Designing a Helical Minibinder for a DUF6075 Family Protein

The target is a DUF6075 family protein from Bacillaceae, or possibly one domain of it, with the sequence: MFMFPNHKDNYECLLGKDGTHPNDIERKSLFYIFAGNEEIMKQVNLFYDFQERMIKIDNDRASISSGARALVLLGYNLYNNYPSWTISELFRNLDRQNSRLAFQAIKIRFRITEQ

The starting design, a minibinder of 94 residues, has the sequence: MTYLERASSILAKKMARLIRRFGIKPEHVGEFLRIFDEISSERFAELEAELREAEREKSEKAYEDVLAMAQSVAEISFARALYELREALRRRAQ

Predicted structure:
Amino acid sequence: MFMFPNHKDNYECLLGKDGTHPNDIERKSLFYIFAGNEEIMKQVNLFYDFQERMIKIDNDRASISSGARALVLLGYNLYNNYPSWTISELFRNLDRQNSRLAFQAIKIRFRITEQ
Amino acid sequence: MTYLERASSILAKKMARLIRRFGIKPEHVGEFLRIFDEISSERFAELEAELREAEREKSEKAYEDVLAMAQSVAEISFARALYELREALRRRAQ
């Protein structure tokens, strides 16, 4: 499920650029988040190194809202268990749309499908 | 060479390159590898089982799929282990 018209296109673009394996749910959940937030997507190279295929944790130059920051931290945690805020702290910073994005990314990461 | 030997060689070269690229000093490599193993060992055990199955089937396609996942896991685990190493070193530097 995608949150807005360009979300899917952005997601497929990131997967293609990275060469993400179909079973690489860590990167799928990370890129689902990145593609679903315009502040992050515009600056995605500050958050991910596409050559080494690794998150970039030294990103203090990024100008993003607290909600976008919460999403980046959640994405990093889903990617490699990088330390994040608590669930309460993360979701206090998320509006309704970004909360829906976060829940869907968690479903992707843990292969939770609705039939 | 067995599929396991082929994959292990590729991963070892990748790890050596990444260790050099990210400037992990020789005196810290042992600690780094212990952290890396702690993070990744369960996932690599699963991939090793898949690799043995690929070899029993003599499937080069299955080998390539498992190898791609192993490299992806190595990258994910490397990034986390590097973070953990740097945090440990920072604490010791006062």

The site consists mostly of loops. One stretch of the target supplies H21, N23 and D24, followed by E26 and R27 in a helix. A second supplies E52, R53 and M54, and a third runs from the helical Y79 through N80, N81, Y82 and P83. Nothing here has been tested at the bench: all structures and effects on binding are a model's predictions.

The binder meets this surface with three helices. From helix 1, R17 and R21 form salt bridges with target E52, while L18 and F22 rest against target M54. Helix 2 contributes R43, paired with target E26. Helix 3 lies along the site, presenting M69, S72, E75, I76, F78, A79, R80 and Y83. Every mutation below is in the binder, and each design is compared with the parent sequence, the best one found up to that point.

1. The combination M69F/E75K/I76E/R80Q is strongly disfavored by the calculation, and the parent sequence is kept. All four positions are on helix 3. In the parent, M69 covers target H21, N23 and D24, E75 pairs with target R27 and R53, I76 nestles among target E26, R27, Y79 and N80, and R80 hydrogen-bonds to the backbone of target N81. The mutant cannot be placed reliably on the target. Charge repulsion is a plausible cause, since lysine would face two arginines and glutamate would approach E26, but the four effects cannot be separated.

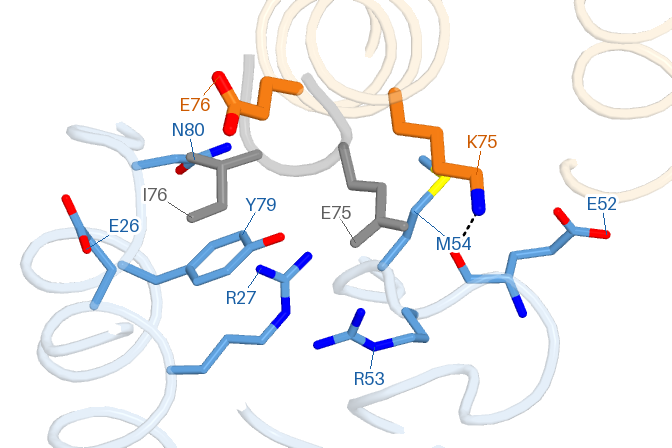
E75→K and I76→E near target E26, R27, R53 and Y79, with old side chains in gray, new ones in orange and target residues in blue. Each close-up shows one of several predicted models, with close polar atoms joined by dashes; the text follows the consensus of the predictions, so the two can differ.

2. With H28→D/E64→Q, predicted binding is improved, and this design becomes the parent sequence. Position 28 is on helix 2 and position 64 on helix 3, and neither touches the target consistently before or after mutation. The contacts therefore do not explain the gain. Moving a negative charge from one helix to another might affect the binder's own fold, although neither mutation is tested alone.

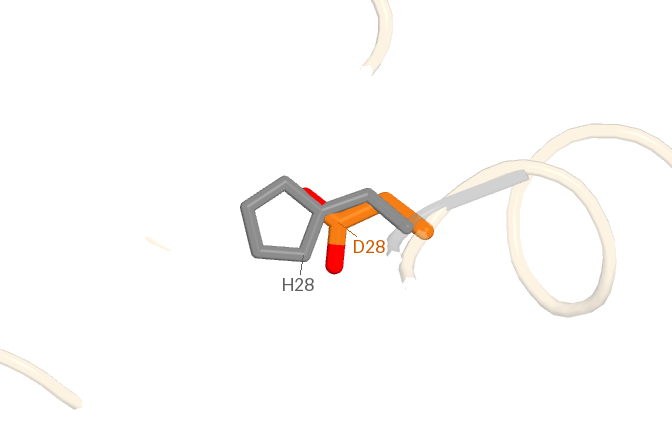
H28→D, with no target residue near enough to be drawn.

3. F22W/R43K/D65H/I76Q gives a much poorer predicted binder and is discarded. The parent uses F22 against target M54, R43 against target E26, D65 in a hydrogen bond with target H21, and I76 in its niche by target Y79. No dependable bound arrangement emerges for the mutant. As in design 1, a polar side chain replaces I76, which is consistent with a need for nonpolar packing there, but each design carries three other mutations.

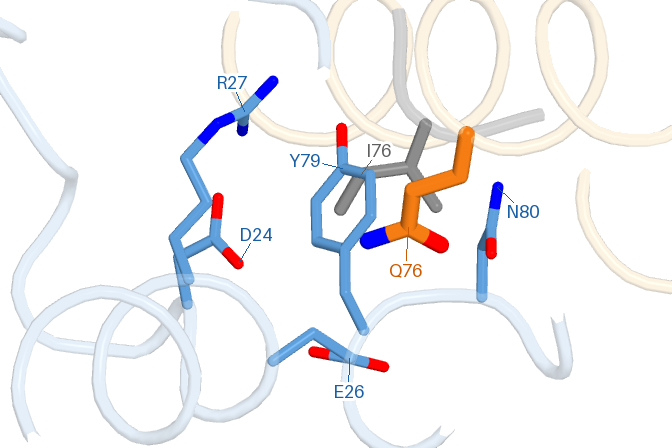
I76→Q among target D24, E26, R27, Y79 and N80.

4. The single mutation A79→S is favored by the calculation and joins the parent sequence. On helix 3, alanine simply packs against target M54. Serine preserves that contact and adds a hydrogen bond to target N80. The likely advantage is that a hydroxyl group reaches a polar neighbor while adding very little bulk.

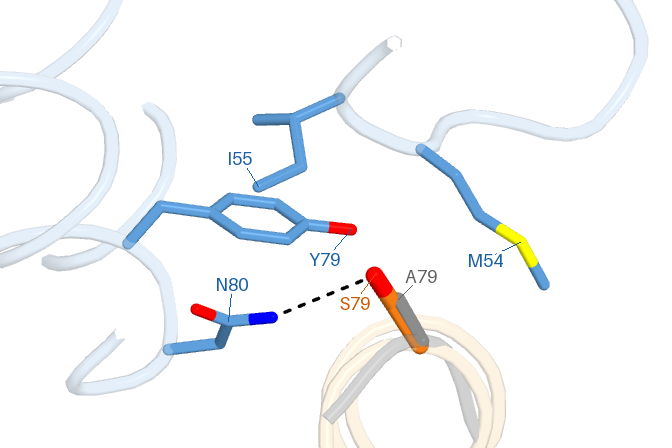
A79→S beside target M54, I55, Y79 and N80.

5. For F22→W/E75→M, predicted binding is greatly reduced, so neither mutation is retained. Binder F22 touches target E52 and M54 in the current parent, whereas tryptophan touches only M54. Methionine at position 75 also settles against M54, but cannot make the glutamate's salt bridges with target R27 and R53. Elsewhere, binder L18 loses contact with M54 and binder S72 gains a hydrogen bond to target D24. The missing ion pairs are a reasonable suspect, though the larger ring may contribute.

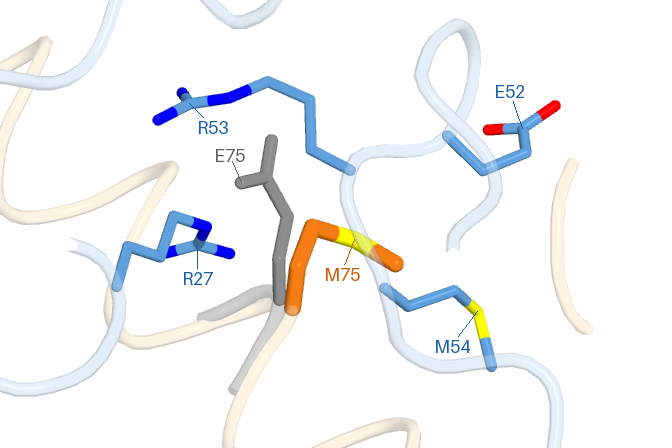
E75→M near target R27, E52, R53 and M54.

6. The calculation heavily disfavors R43→Y/S79→A, and the parent sequence stands. The first mutation removes the charge that pairs helix 2 with target E26. The second removes the hydroxyl that bonds to target N80, undoing design 4. The model finds no convincing placement for this binder, so it cannot show what the new side chains do or how the loss is shared.

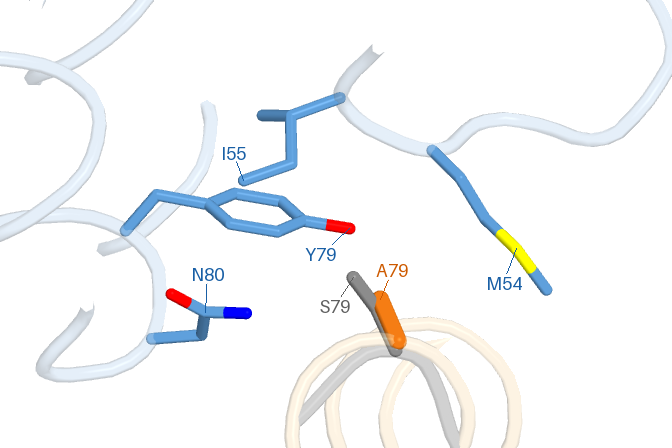
S79→A beside target M54, I55, Y79 and N80.

7. S9E/E48A/A49E/A74L is a better predicted binder, and all four mutations pass into the parent sequence. Position 9 lies on helix 1, positions 48 and 49 on helix 2, and position 74 on helix 3. None has a persistent contact with the target in either design, so the source of the improvement is not evident from the contacts. Glutamate generally suits a helix better than serine, and leucine could add internal packing, but these remain conjectures.

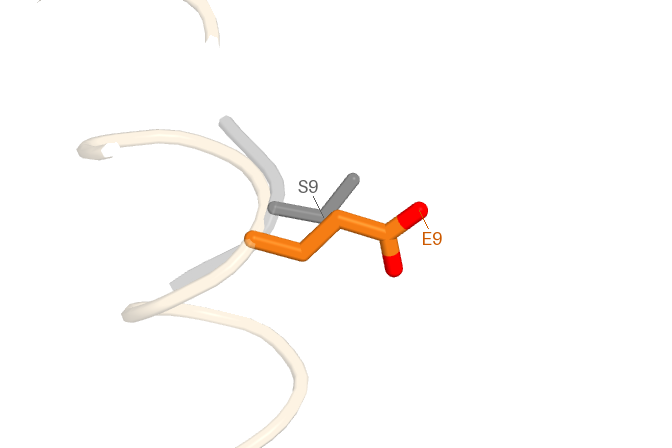
S9→E, with no target residue close enough to appear.

8. R43→L sharply reduces predicted binding and is not adopted. Arginine reaches from helix 2 to form a salt bridge with target E26, while the shorter, uncharged leucine makes no lasting contact with the target. Because this is the only mutation, the loss can be assigned to position 43. It suggests that the ion pair is an important anchor.

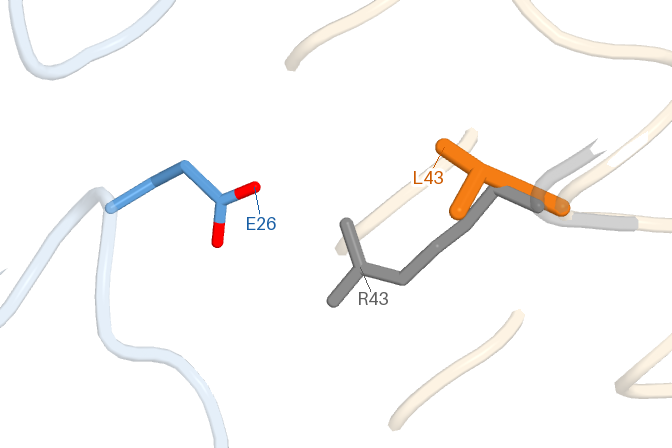
R43→L opposite target E26.

9. The pair R43→H/E75→Y is also strongly disfavored, leaving the parent sequence in place. Histidine, short and usually neutral, fails to engage target E26. Tyrosine at position 75 lies against target R27 and R53, but gives up both salt bridges and the parent's contact with target M54. Nearby, binder D65 trades its hydrogen bond and packing with target H21 for a backbone hydrogen bond, and binder S72 exchanges its backbone bond to R27 for side-chain bonds to target D24 and R27. These adjustments apparently cannot make up for the lost charge pairs.

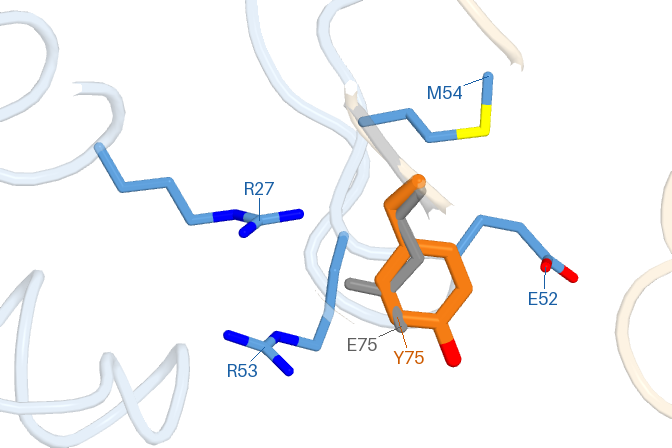
E75→Y near target R27, E52, R53 and M54.

10. M69→S produces a far poorer predicted binder, and methionine stays. Its long, flexible side chain extends from helix 3 across target H21, N23 and D24, whereas serine only grazes H21. Binder D65 also loses its hydrogen bond and packing with H21, and binder S72 now bonds to target R27 through its side chain instead of its backbone. Methionine thus seems both to cover this polar loop and to help position the neighboring binder residues.

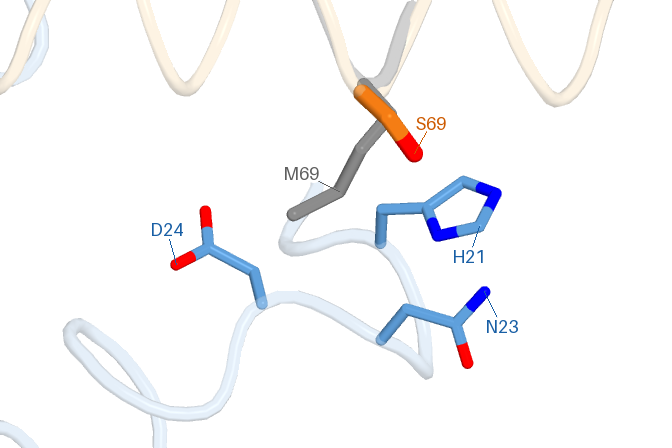
M69→S beside target H21, N23 and D24.

11. With R21K/S72D/E75W/Y83L, predicted binding falls steeply and the design is set aside. In the parent, R21 on helix 1 pairs with target E52. On helix 3, S72 hydrogen-bonds to target R27 and R53, E75 pairs with the same arginines, and Y83 packs against target Y82 and P83. The mutant has no well-defined position on the target. Tryptophan removes the charge at 75, and aspartate at 72 may sit too near target D24, but no one mutation can be held responsible.

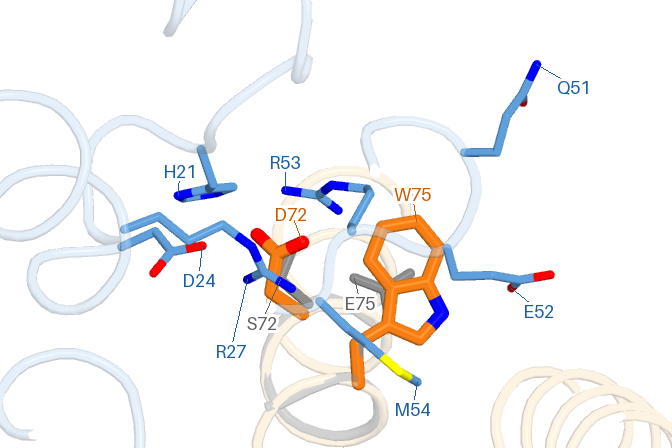
E75→W and S72→D, with the variant superimposed on the parent's bound position, near target D24, R27, R53 and M54.

12. S72→T is disfavored by a wide margin, and the parent keeps its serine. That residue bonds to target R27 through its backbone and to target R53 through its side chain. Threonine makes neither bond and instead presses against target D24. At the same time, binder M69 loses its packing with D24, and binder D65 its packing with target H21. The chemical difference is one methyl group, so a likely interpretation is that helix 3 fits too closely here to accept a branched side chain.

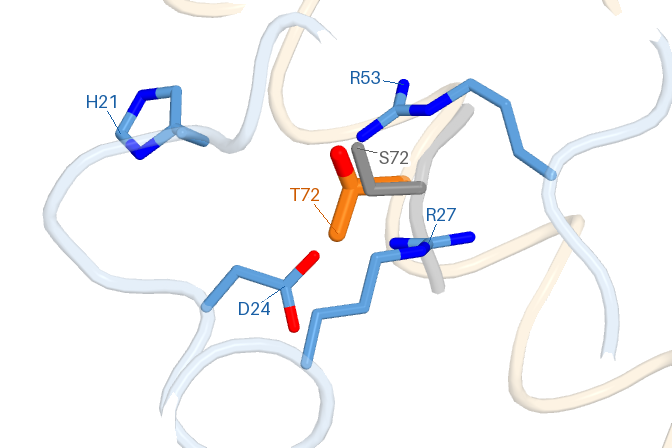
S72→T among target H21, D24, R27 and R53.

13. R43→Y on its own is a poorer predicted binder and is not carried forward. Tyrosine still reaches target E26, but offers a neutral hydrogen bond in place of the salt bridge. The penalty is smaller than for leucine in design 8, suggesting that a long hydrogen-bond donor recovers part of arginine's contribution. It is also smaller than in design 6, where S79 was lost as well, although that design had a different parent.

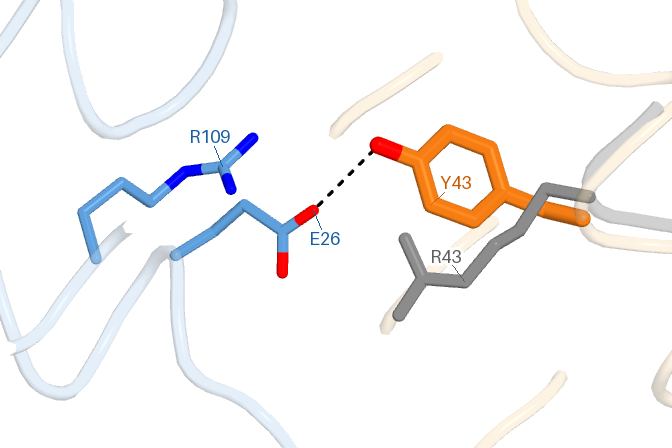
R43→Y near target E26 and R109.

14. Predicted binding is reduced by R80→M, so arginine remains on helix 3. Both side chains pack against target N80 and N81, and methionine additionally touches target Y82. Methionine, however, lacks the hydrogen bond that arginine donates to the backbone of N81. That bond appears to be worth more than the extra packing.

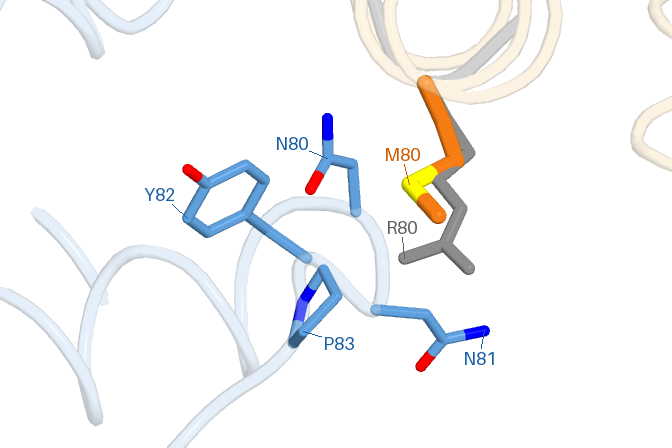
R80→M against target N80, N81, Y82 and P83.

15. The charge reversal E75→R is strongly disfavored by the calculation and is rejected. The new arginine gives up target R27 and R53 and turns to target E52, forming a salt bridge and a hydrogen bond to its backbone while packing against E52 and M54. Binder S72 also gains a hydrogen bond to target D24. New contacts are evidently no guarantee of improvement. Target E52 already has binder R17 and R21 as partners, while the two target arginines lose their countercharge, which probably accounts for the result.

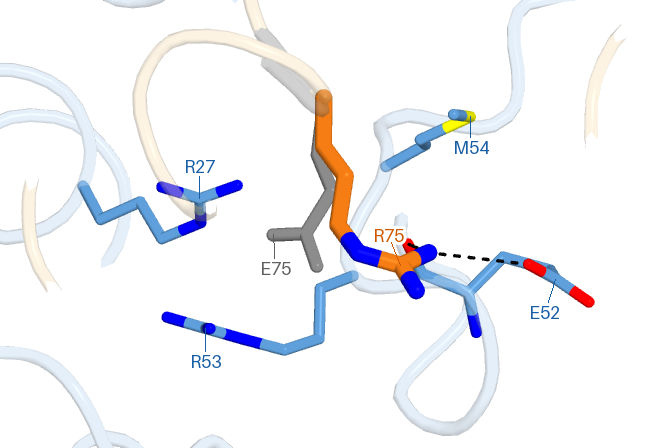
E75→R near target R27, E52, R53 and M54.

16. D28H/R34E/E46K/E57A leaves predicted binding essentially unchanged, and the parent sequence is retained. All four positions are on helix 2, without regular contact with the target before or after. The only addition at the interface is a backbone hydrogen bond from binder D65 to target H21. This part of the binder tolerates the combined charge changes, including the return of H28, so the gain in design 2 cannot safely be credited to D28.

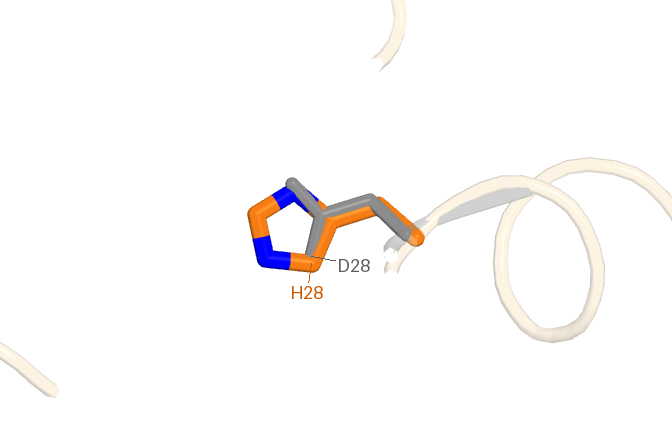
D28→H, with no target residue within drawing range.

The best design overall is design 7, which carries S9E/H28D/E48A/A49E/E64Q/A74L/A79S. It is a far better predicted binder than the starting design, and its interface is modelled with confidence. Of its seven mutations, only A79→S contacts the target consistently.

Its sequence is: MTYLERASEILAKKMARLIRRFGIKPEDVGEFLRIFDEISSERFAELAEELREAEREKSEKAYQDVLAMAQSVLEISFSRALYELREALRRRAQ

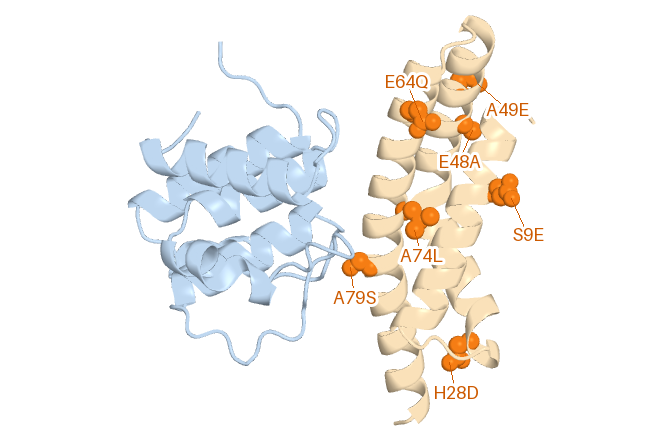
The whole final complex, with the target in pale blue, the binder in pale orange and the side chains that differ from the start as orange spheres.

For this target, the predictions favor a binder that matches two charged patches. Binder position 43 calls for arginine opposite target E26, with tyrosine an inferior substitute and leucine a much poorer one. Position 75 calls for glutamate between target R27 and R53, and every design with a basic, aromatic or nonpolar residue there is strongly disfavored.

Along the rest of helix 3, the calculation prefers a long methionine at 69 over the target's H21 loop, an unbranched serine at 72, a serine at 79 bonding to target N80, and an arginine at 80 bonding to the backbone of target N81. Shortening 69, adding bulk at 72 or removing the hydrogen-bond donor at 79 or 80 is best avoided.

The remaining contacts are sensible to keep, though none is tested in isolation. Binder I76 packs by target Y79, L18, F22 and F78 surround target M54, R17 and R21 pair with target E52, D65 bonds to target H21, and Y83 rests on target Y82 and P83. With these held in place, the predictions leave the most room for variation at positions that do not touch the target.